Q: What is the target, and where on it does the binder sit?

A: It is PqqD from Actinomycetes, a protein of coenzyme PQQ synthesis, possibly just one domain of it. The site spans strands, loops and the helices beside them. All structures and binding changes here are computed predictions, not observations.

Q: The target sequence is: MVTFAARVILTETEHGTVLLDERTGRYWITNDTATTVLRSFAEGGTVLDAASALCESNPGLDMNDAERDVTALLDQLRHGGLVLS

The starting binder, a nanobody, is: QVQLQESGGGLVQPGGSLRLSCSASGSISSFIAMGWYRQALGKQRELVANIFSFGLIIYIDSVKGRFTISRDNAKNMVYLQMNSLKPEDTAVYFCNAASLKGWLTRLTDGYWGQGTQVTVSS

Folding the sequences together gives this model.
């Protein structure tokens, strides 16, 4: 289960998700593909759940590639201090 | 590489107004976000306002209703209209521009100008 830090505010837009860390005042922006992943995490999804959601929205995307991409995004979120784990 | 140059800073009395400008050496239409940050003496640089290419505008609470960010893509300019200035607005103001790179982009990893001083003092 991926949990966003309580101080992090997510705002979905038509062009990606804006993330704000209220403690530091720092902002990130994602693409639309990453928004699918972040939505799954916010709903309590796992890496596998998010990868499955990507495959559903991108016919032809291999599940192993999707898992790799989700894991890479999660690592970026961890480096940014945006998630607890 | 894009170069950003701020102008319009200066000394102003409390309650006064200034308009900051940021000139880009290239097209700004490719940036996902442009914004203004400020750094007061002895403090960390902080966001003031961002304007996203898709129209979303974000202000920090302390400047809402007093500051207005805008952009002119044809002139490659971003502006910050600062009204009702207070001593606590005293800082060096920096222009910032960020491109979306990959899945996740930190806005402060983009391009920065050299800054323009704003001093609000009687």
């Amino acid at each position: 289960m991926v949990t966003f830090a309580a101080r992090v505010i997510l705002t979905e837009t038509e062009h990606g998700t804006v993330l704000l860390d209220e403690r530091t005042g720092r902002y990130w922006i994602t693409n639309d593909t990453a928004t699918t992943v972040l939505r799954s995490f916010a709903e309590g999804g796992t890496v596998l759940d998010a990868a499955s959601a990507l495959c559903e929205s991108n016919p032809g995307l291999d599940m192993n590639d999707a898992e790799r991409d989700v894991t890479a995004l999660l690592d970026q979120l961890r480096h940014g201090g945006l998630v607890l784990s | 590489q894009v170069q950003l140059q701020e102008s319009g800073g200066g000394l102003v009395q409390p309650g006064g107004s200034l308009r900051l400008s940021c000139s880009a050496s290239g097209s700004i239409s490719s940036f996902i976000a442009m914004g203004w940050y400020r750094q007061a003496l002895g403090k960390q640089r902080e966001l003031v306002a961002n304007i996203f290419s898709f129209g979303l505008i974000i202000y920090i609470d302390s400047v809402k209703g007093r500051f207005t960010i805008s952009r002119d893509n044809a002139k490659n300019m971003v502006y910050l209209q600062m009204n009702s200035l207070k001593p606590e607005d005293t800082a060096v103001y920096f222009c910032n521009a960020a491109s979306l790179k990959g899945w996740l982009t930190r806005l402060t990893d983009g391009y920065w100008g050299q800054g323009t001083q704003v001093t609000v003092s009687s």

How do they meet?

A: With residues numbered sequentially along each chain, the binder's CDR3 forms backbone hydrogen bonds from Trp103, Thr105 and Leu107 to the target's Asn31, Ile29 and Tyr27. Binder Trp103 and Leu104 reach the helices, while CDR1, CDR2 and the framework rest against the strands and a loop.

Q: What does mutating the binder's Phe52 to Trp do?

A: The design scores above the start and becomes the incumbent. This CDR2 residue keeps its contacts with target Val18 and Ile29 and adds Tyr27, although binder Leu107 loses touch with Ile29. The larger ring probably covers more of this hydrophobic strand surface.

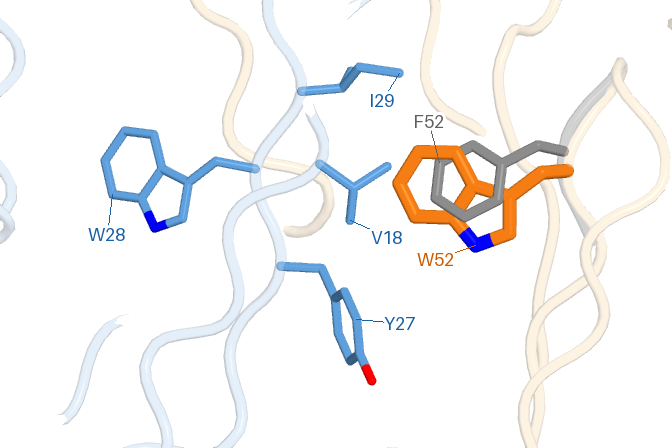
Phe52 to Trp near target Val18, Tyr27 and Ile29, with the old side chain gray, the new one orange and target residues blue. The close-ups each come from a single predicted structure, whose polar contacts are dashed; some don't hold up in repeat predictions, and the text doesn't count them.

Q: What about Leu104 to Arg, in CDR3?

A: It scores far below the incumbent. Leucine nestles among target Trp28, Leu73, Gln76 and Leu77, whereas the arginine design has no reliable placement. A long, charged side chain likely suits this mostly nonpolar pocket poorly.

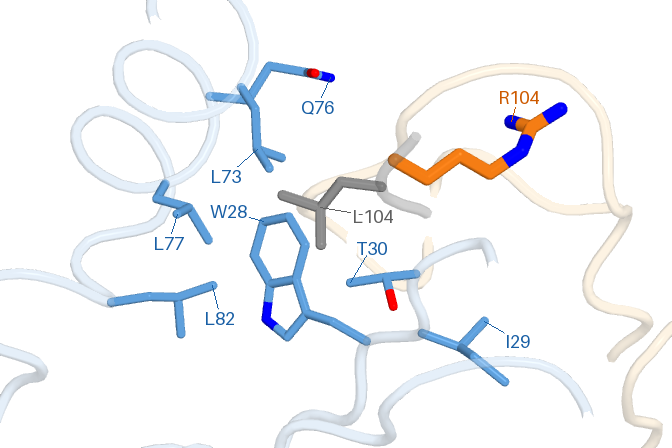
Leu104 to Arg, laid onto the earlier pose, with target Trp28, Leu73, Gln76 and Leu77.

Q: Suppose Trp52 goes to Phe, together with Thr105 to Asn?

A: The pair scores well below the incumbent. Phe52 touches only target Val18, giving up Tyr27 and Ile29, while Asn105 keeps the backbone bond to Ile29. Asparagine generally favors an extended strand less than threonine does, but the two mutations' effects cannot be separated.

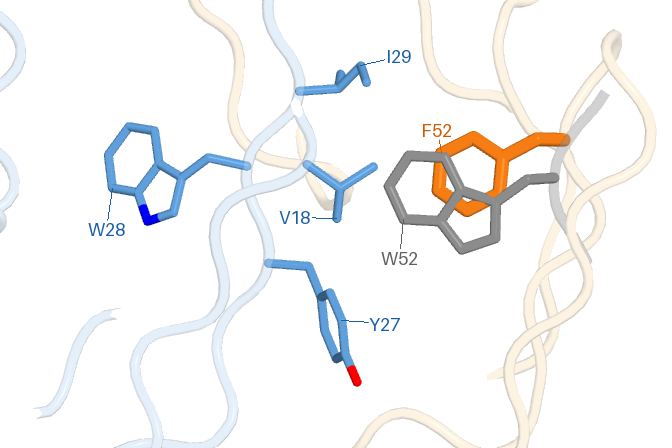
Trp52 to Phe beside target Val18, Tyr27 and Ile29.

Q: How does Leu100 to Arg fare in CDR3?

A: This one scores above the incumbent and replaces it, carrying Trp52 along. Leucine lies against target Ile29, Thr30 and Asn31; arginine instead hydrogen-bonds to the backbone of His15 and Thr30. Binder Trp103 gains side-chain contact with Asn31, while Phe54 loses target Thr13 and Gly102 loses its backbone bond to Asn31. Arginine's reach and hydrogen-bond donors seem to suit the backbone carbonyls here.

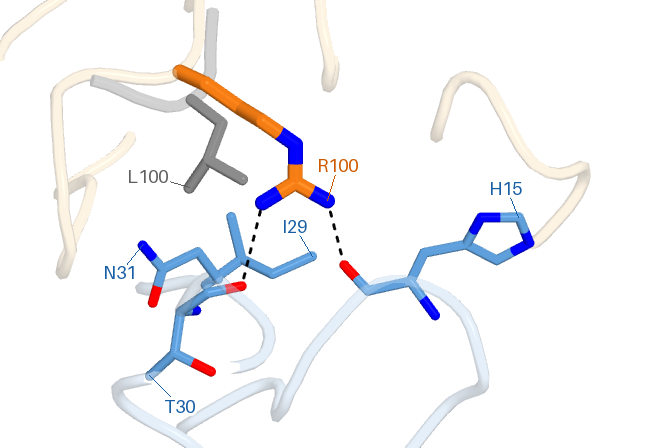
Leu100 to Arg with target His15, Ile29, Thr30 and Asn31.

Q: And Trp103 to Gln combined with Leu107 to Trp?

A: That design scores far below the incumbent, and the binder shifts. Trp103 spans target Asn31, Thr33, Ala34, Leu54, Asp69 and Leu73; glutamine retains only Asn31, without the backbone bond. Trp107 leaves target Tyr27, also losing its backbone bond, for Arg26 and Trp28. Binder Leu47 and Ile58 slip off Tyr27, and new contacts elsewhere apparently do not compensate. Either mutation could be responsible.

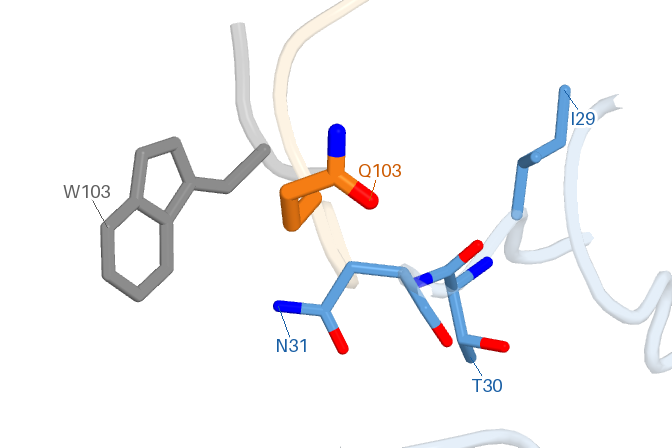
Trp103 to Gln near target Ile29, Thr30 and Asn31, with the old binder laid onto the new pose.

Q: What happens when Arg106 becomes Tyr?

A: The result scores well below the incumbent. Both residues lie against target Trp28, and tyrosine also touches and hydrogen-bonds to target Arg26, while binder Phe54 regains Thr13. Binder Leu104 does lose target Leu77, but the contacts do not readily explain so large a drop.

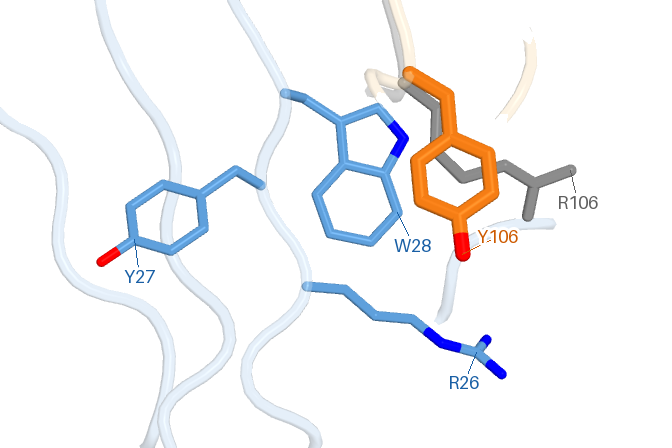
Arg106 to Tyr with target Arg26, Tyr27 and Trp28.

Q: How about Thr105 to Val with Leu107 to Phe?

A: Together they score far below the incumbent. The original residues make backbone bonds to target Ile29 and Tyr27, but this design's position is too uncertain for contacts to be read. Losing the hydroxyl or adding the ring might disturb the strand pairing.

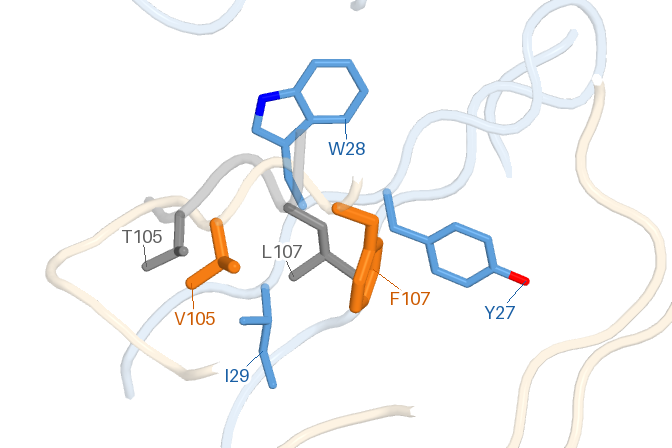
Thr105 to Val and Leu107 to Phe near target Tyr27, Trp28 and Ile29.

Q: What does Arg106 to Pro give?

A: A design that scores far below the incumbent. Proline still touches target Trp28. Binder Phe54 trades target Ile29 for Thr13, and Arg100 adds contact with Thr30 and Asn31. Proline may strain the paired backbone, but tyrosine also fares poorly, so arginine itself may matter, perhaps by lying along Trp28's ring.

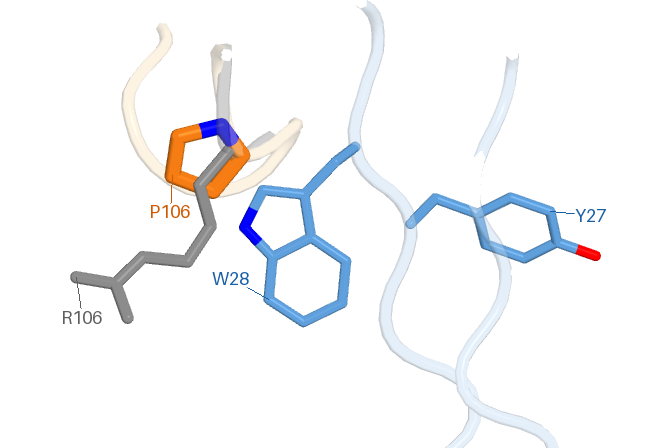
Arg106 to Pro beside target Tyr27 and Trp28.

Q: And Leu104 to Arg, now that Arg100 is present?

A: Again it scores far below the incumbent, with no trustworthy pose. The pocket between target Trp28 and the helix carrying Leu73 appears to disfavor arginine in both backgrounds.

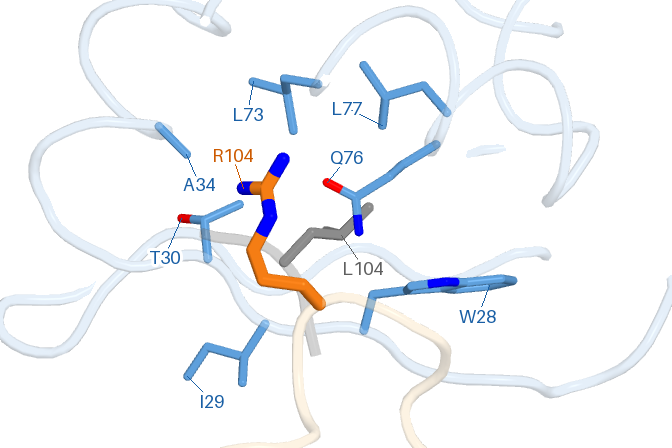
Leu104 to Arg, overlaid on the earlier pose, among target Trp28, Leu73, Gln76 and Leu77.

Q: What about Leu107 to Thr?

A: Threonine scores well below leucine. It keeps the contact and backbone bond with target Tyr27 and adds another hydrogen bond to that backbone, while binder Phe54 regains Thr13. The contacts alone do not explain the drop; leucine may cover the aromatic ring better.

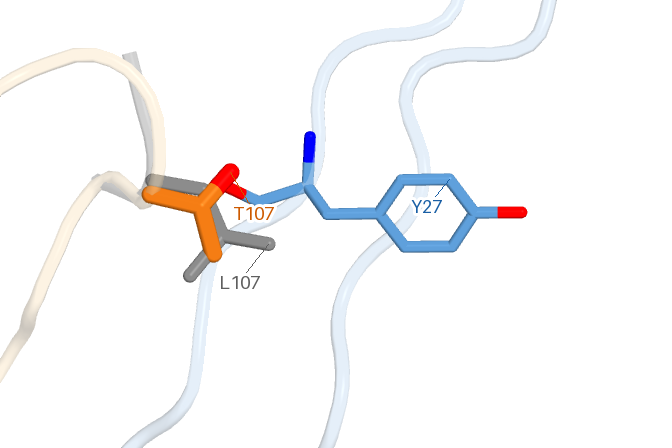
Leu107 to Thr against target Tyr27.

Q: What comes of Gly102 to Lys plus Thr108 to Tyr?

A: The combination scores far below the incumbent and cannot be placed with confidence. In the incumbent, these CDR3 residues flank the paired stretch: Gly102 grazes target Asn31, and Thr108 touches target Arg26. The loop may need glycine's flexibility, or tyrosine may be too bulky.

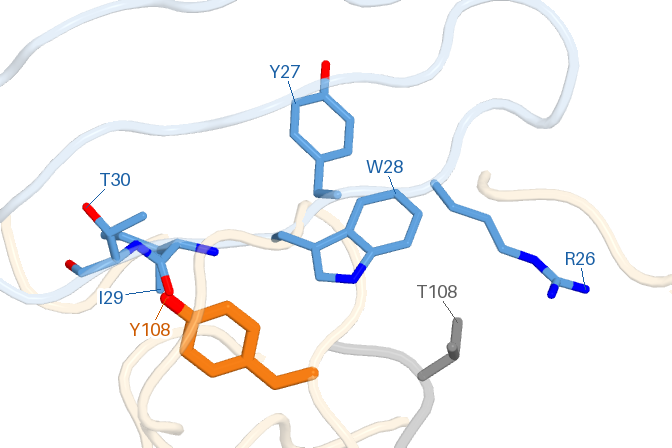
Thr108 to Tyr, laid onto the earlier pose, near target Arg26, Tyr27 and Trp28.

Q: In CDR2, how does Phe54 to Arg do?

A: It scores far below the incumbent. Phenylalanine rests on target His15 and Ile29, and with arginine the docking becomes uncertain. A flexible, charged chain is probably a poor substitute for a flat nonpolar ring here.

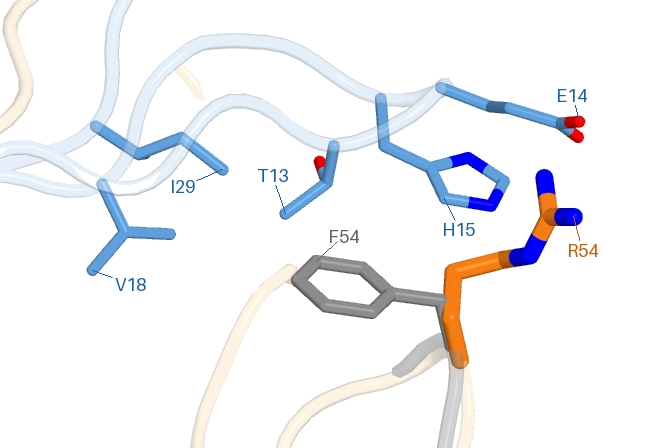
Phe54 to Arg, overlaid on the earlier pose, with target Thr13, His15, Val18 and Ile29.

Q: What if Arg100 becomes Ala?

A: Alanine scores well below arginine. It touches target Thr30 and Asn31 but cannot make the bonds to the His15 and Thr30 backbone. Binder Phe54 swaps His15 and Ile29 for Thr13, and Trp103 loses side-chain contact with Asn31, though Gly102 recovers its bond there. Arginine outscores both leucine and alanine, which points to its hydrogen bonds as the advantage.

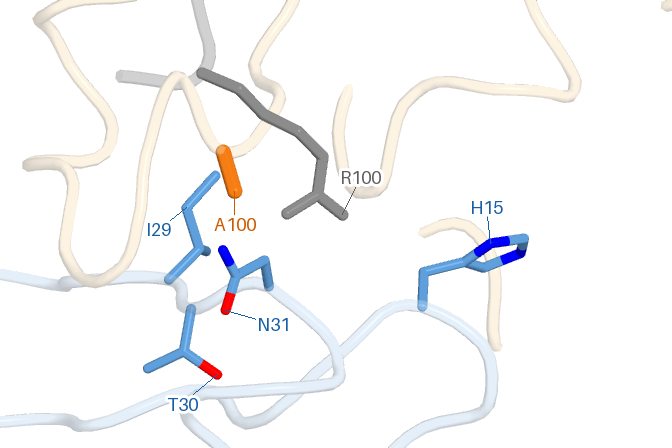
Arg100 to Ala with target His15, Ile29, Thr30 and Asn31.

Q: And Phe54 to Ser?

A: This design scores far below the incumbent, and no dependable pose emerges. Serine is likely too small and polar to cover target His15 and Ile29. Taken with the arginine result, this suggests that the ring's nonpolar surface matters.

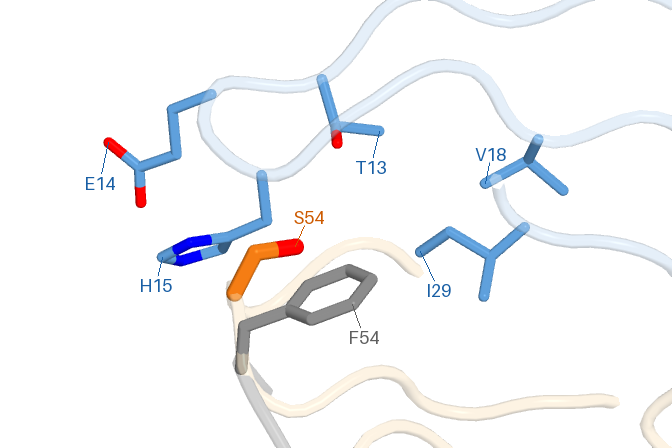
Phe54 to Ser, laid onto the earlier pose, near target Thr13, His15, Val18 and Ile29.

Q: What is the effect of Ile32 to Trp, in CDR1?

A: Tryptophan scores far below isoleucine and leaves the binder's placement unresolved. Ile32 meets target Ile29, which binder Trp52 and Phe54 also touch, so a large ring may simply lack room.

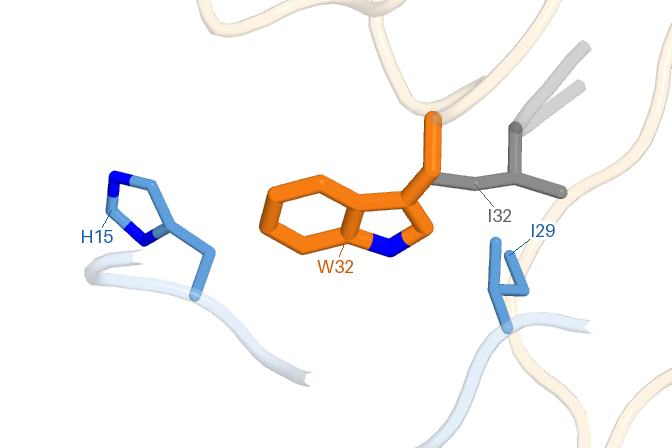
Ile32 to Trp beside target His15 and Ile29.

Q: How does Trp52 to Phe do alongside Ala98 to Val?

A: The pair scores above the incumbent and takes its place. Phe52 keeps target Val18 and Ile29 but loses Tyr27, and binder Phe54 regains Thr13. Position 98, in CDR3, has no persistent target contact with either residue, so the contacts leave the gain largely unexplained. Valine might steady the loop's base, but it is never tested alone, and neither mutation can take the credit.

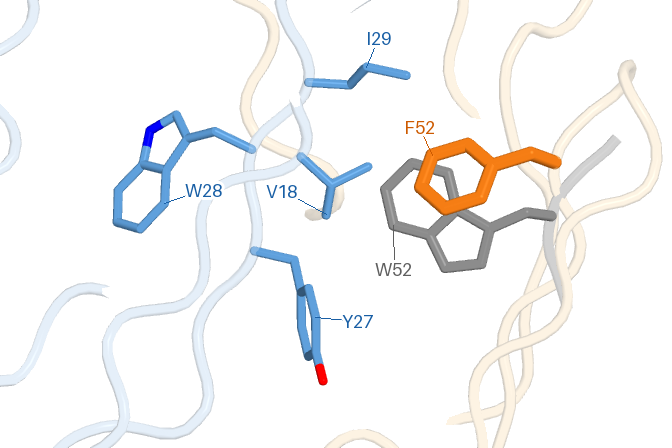
Trp52 to Phe with target Val18, Tyr27, Trp28 and Ile29.

Q: Which design is best overall?

A: That last one, which scores far above the start and has a confidently predicted interface. With Phe52 restored, it differs from the start only by Ala98 to Val and Leu100 to Arg.

Its sequence is: QVQLQESGGGLVQPGGSLRLSCSASGSISSFIAMGWYRQALGKQRELVANIFSFGLIIYIDSVKGRFTISRDNAKNMVYLQMNSLKPEDTAVYFCNAVSRKGWLTRLTDGYWGQGTQVTVSS

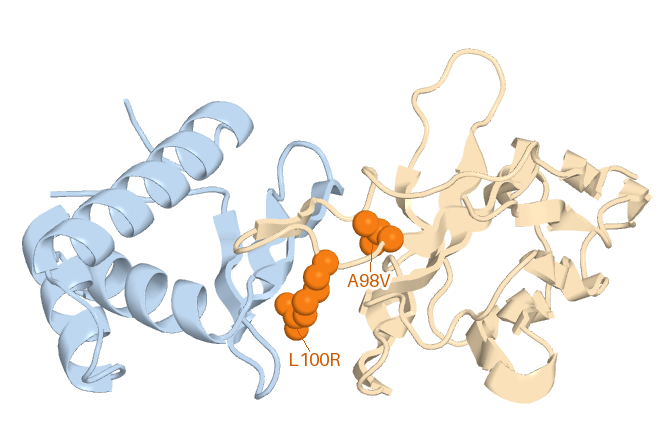
The final complex, with the target pale blue, the binder pale orange and the side chains that differ from the start as orange spheres.

Q: What does this target want from a binder?

A: The predictions favor a CDR3 whose backbone pairs with target Tyr27, Ile29 and Asn31. Along it, they favor Arg100 bonding to the His15 and Thr30 backbone, Leu104 in the nonpolar pocket, Arg106 against Trp28 and Leu107 against Tyr27. Trp103 across the helices, Gly102, Thr105 and Thr108 look worth keeping, and Val98 worth including, though each is changed only in a pair.

Around target Ile29, they favor a compact hydrophobic residue at binder position 32, Phe at 54 and an aromatic at 52, where the better ring may depend on the other mutations present.

They argue against arginine at 104, polar replacements at 54, a bulky ring at 32, a short side chain at 100, and tyrosine or proline at 106. Added hydrogen bonds alone, as with Tyr106 and Thr107, do not ensure stronger predicted binding.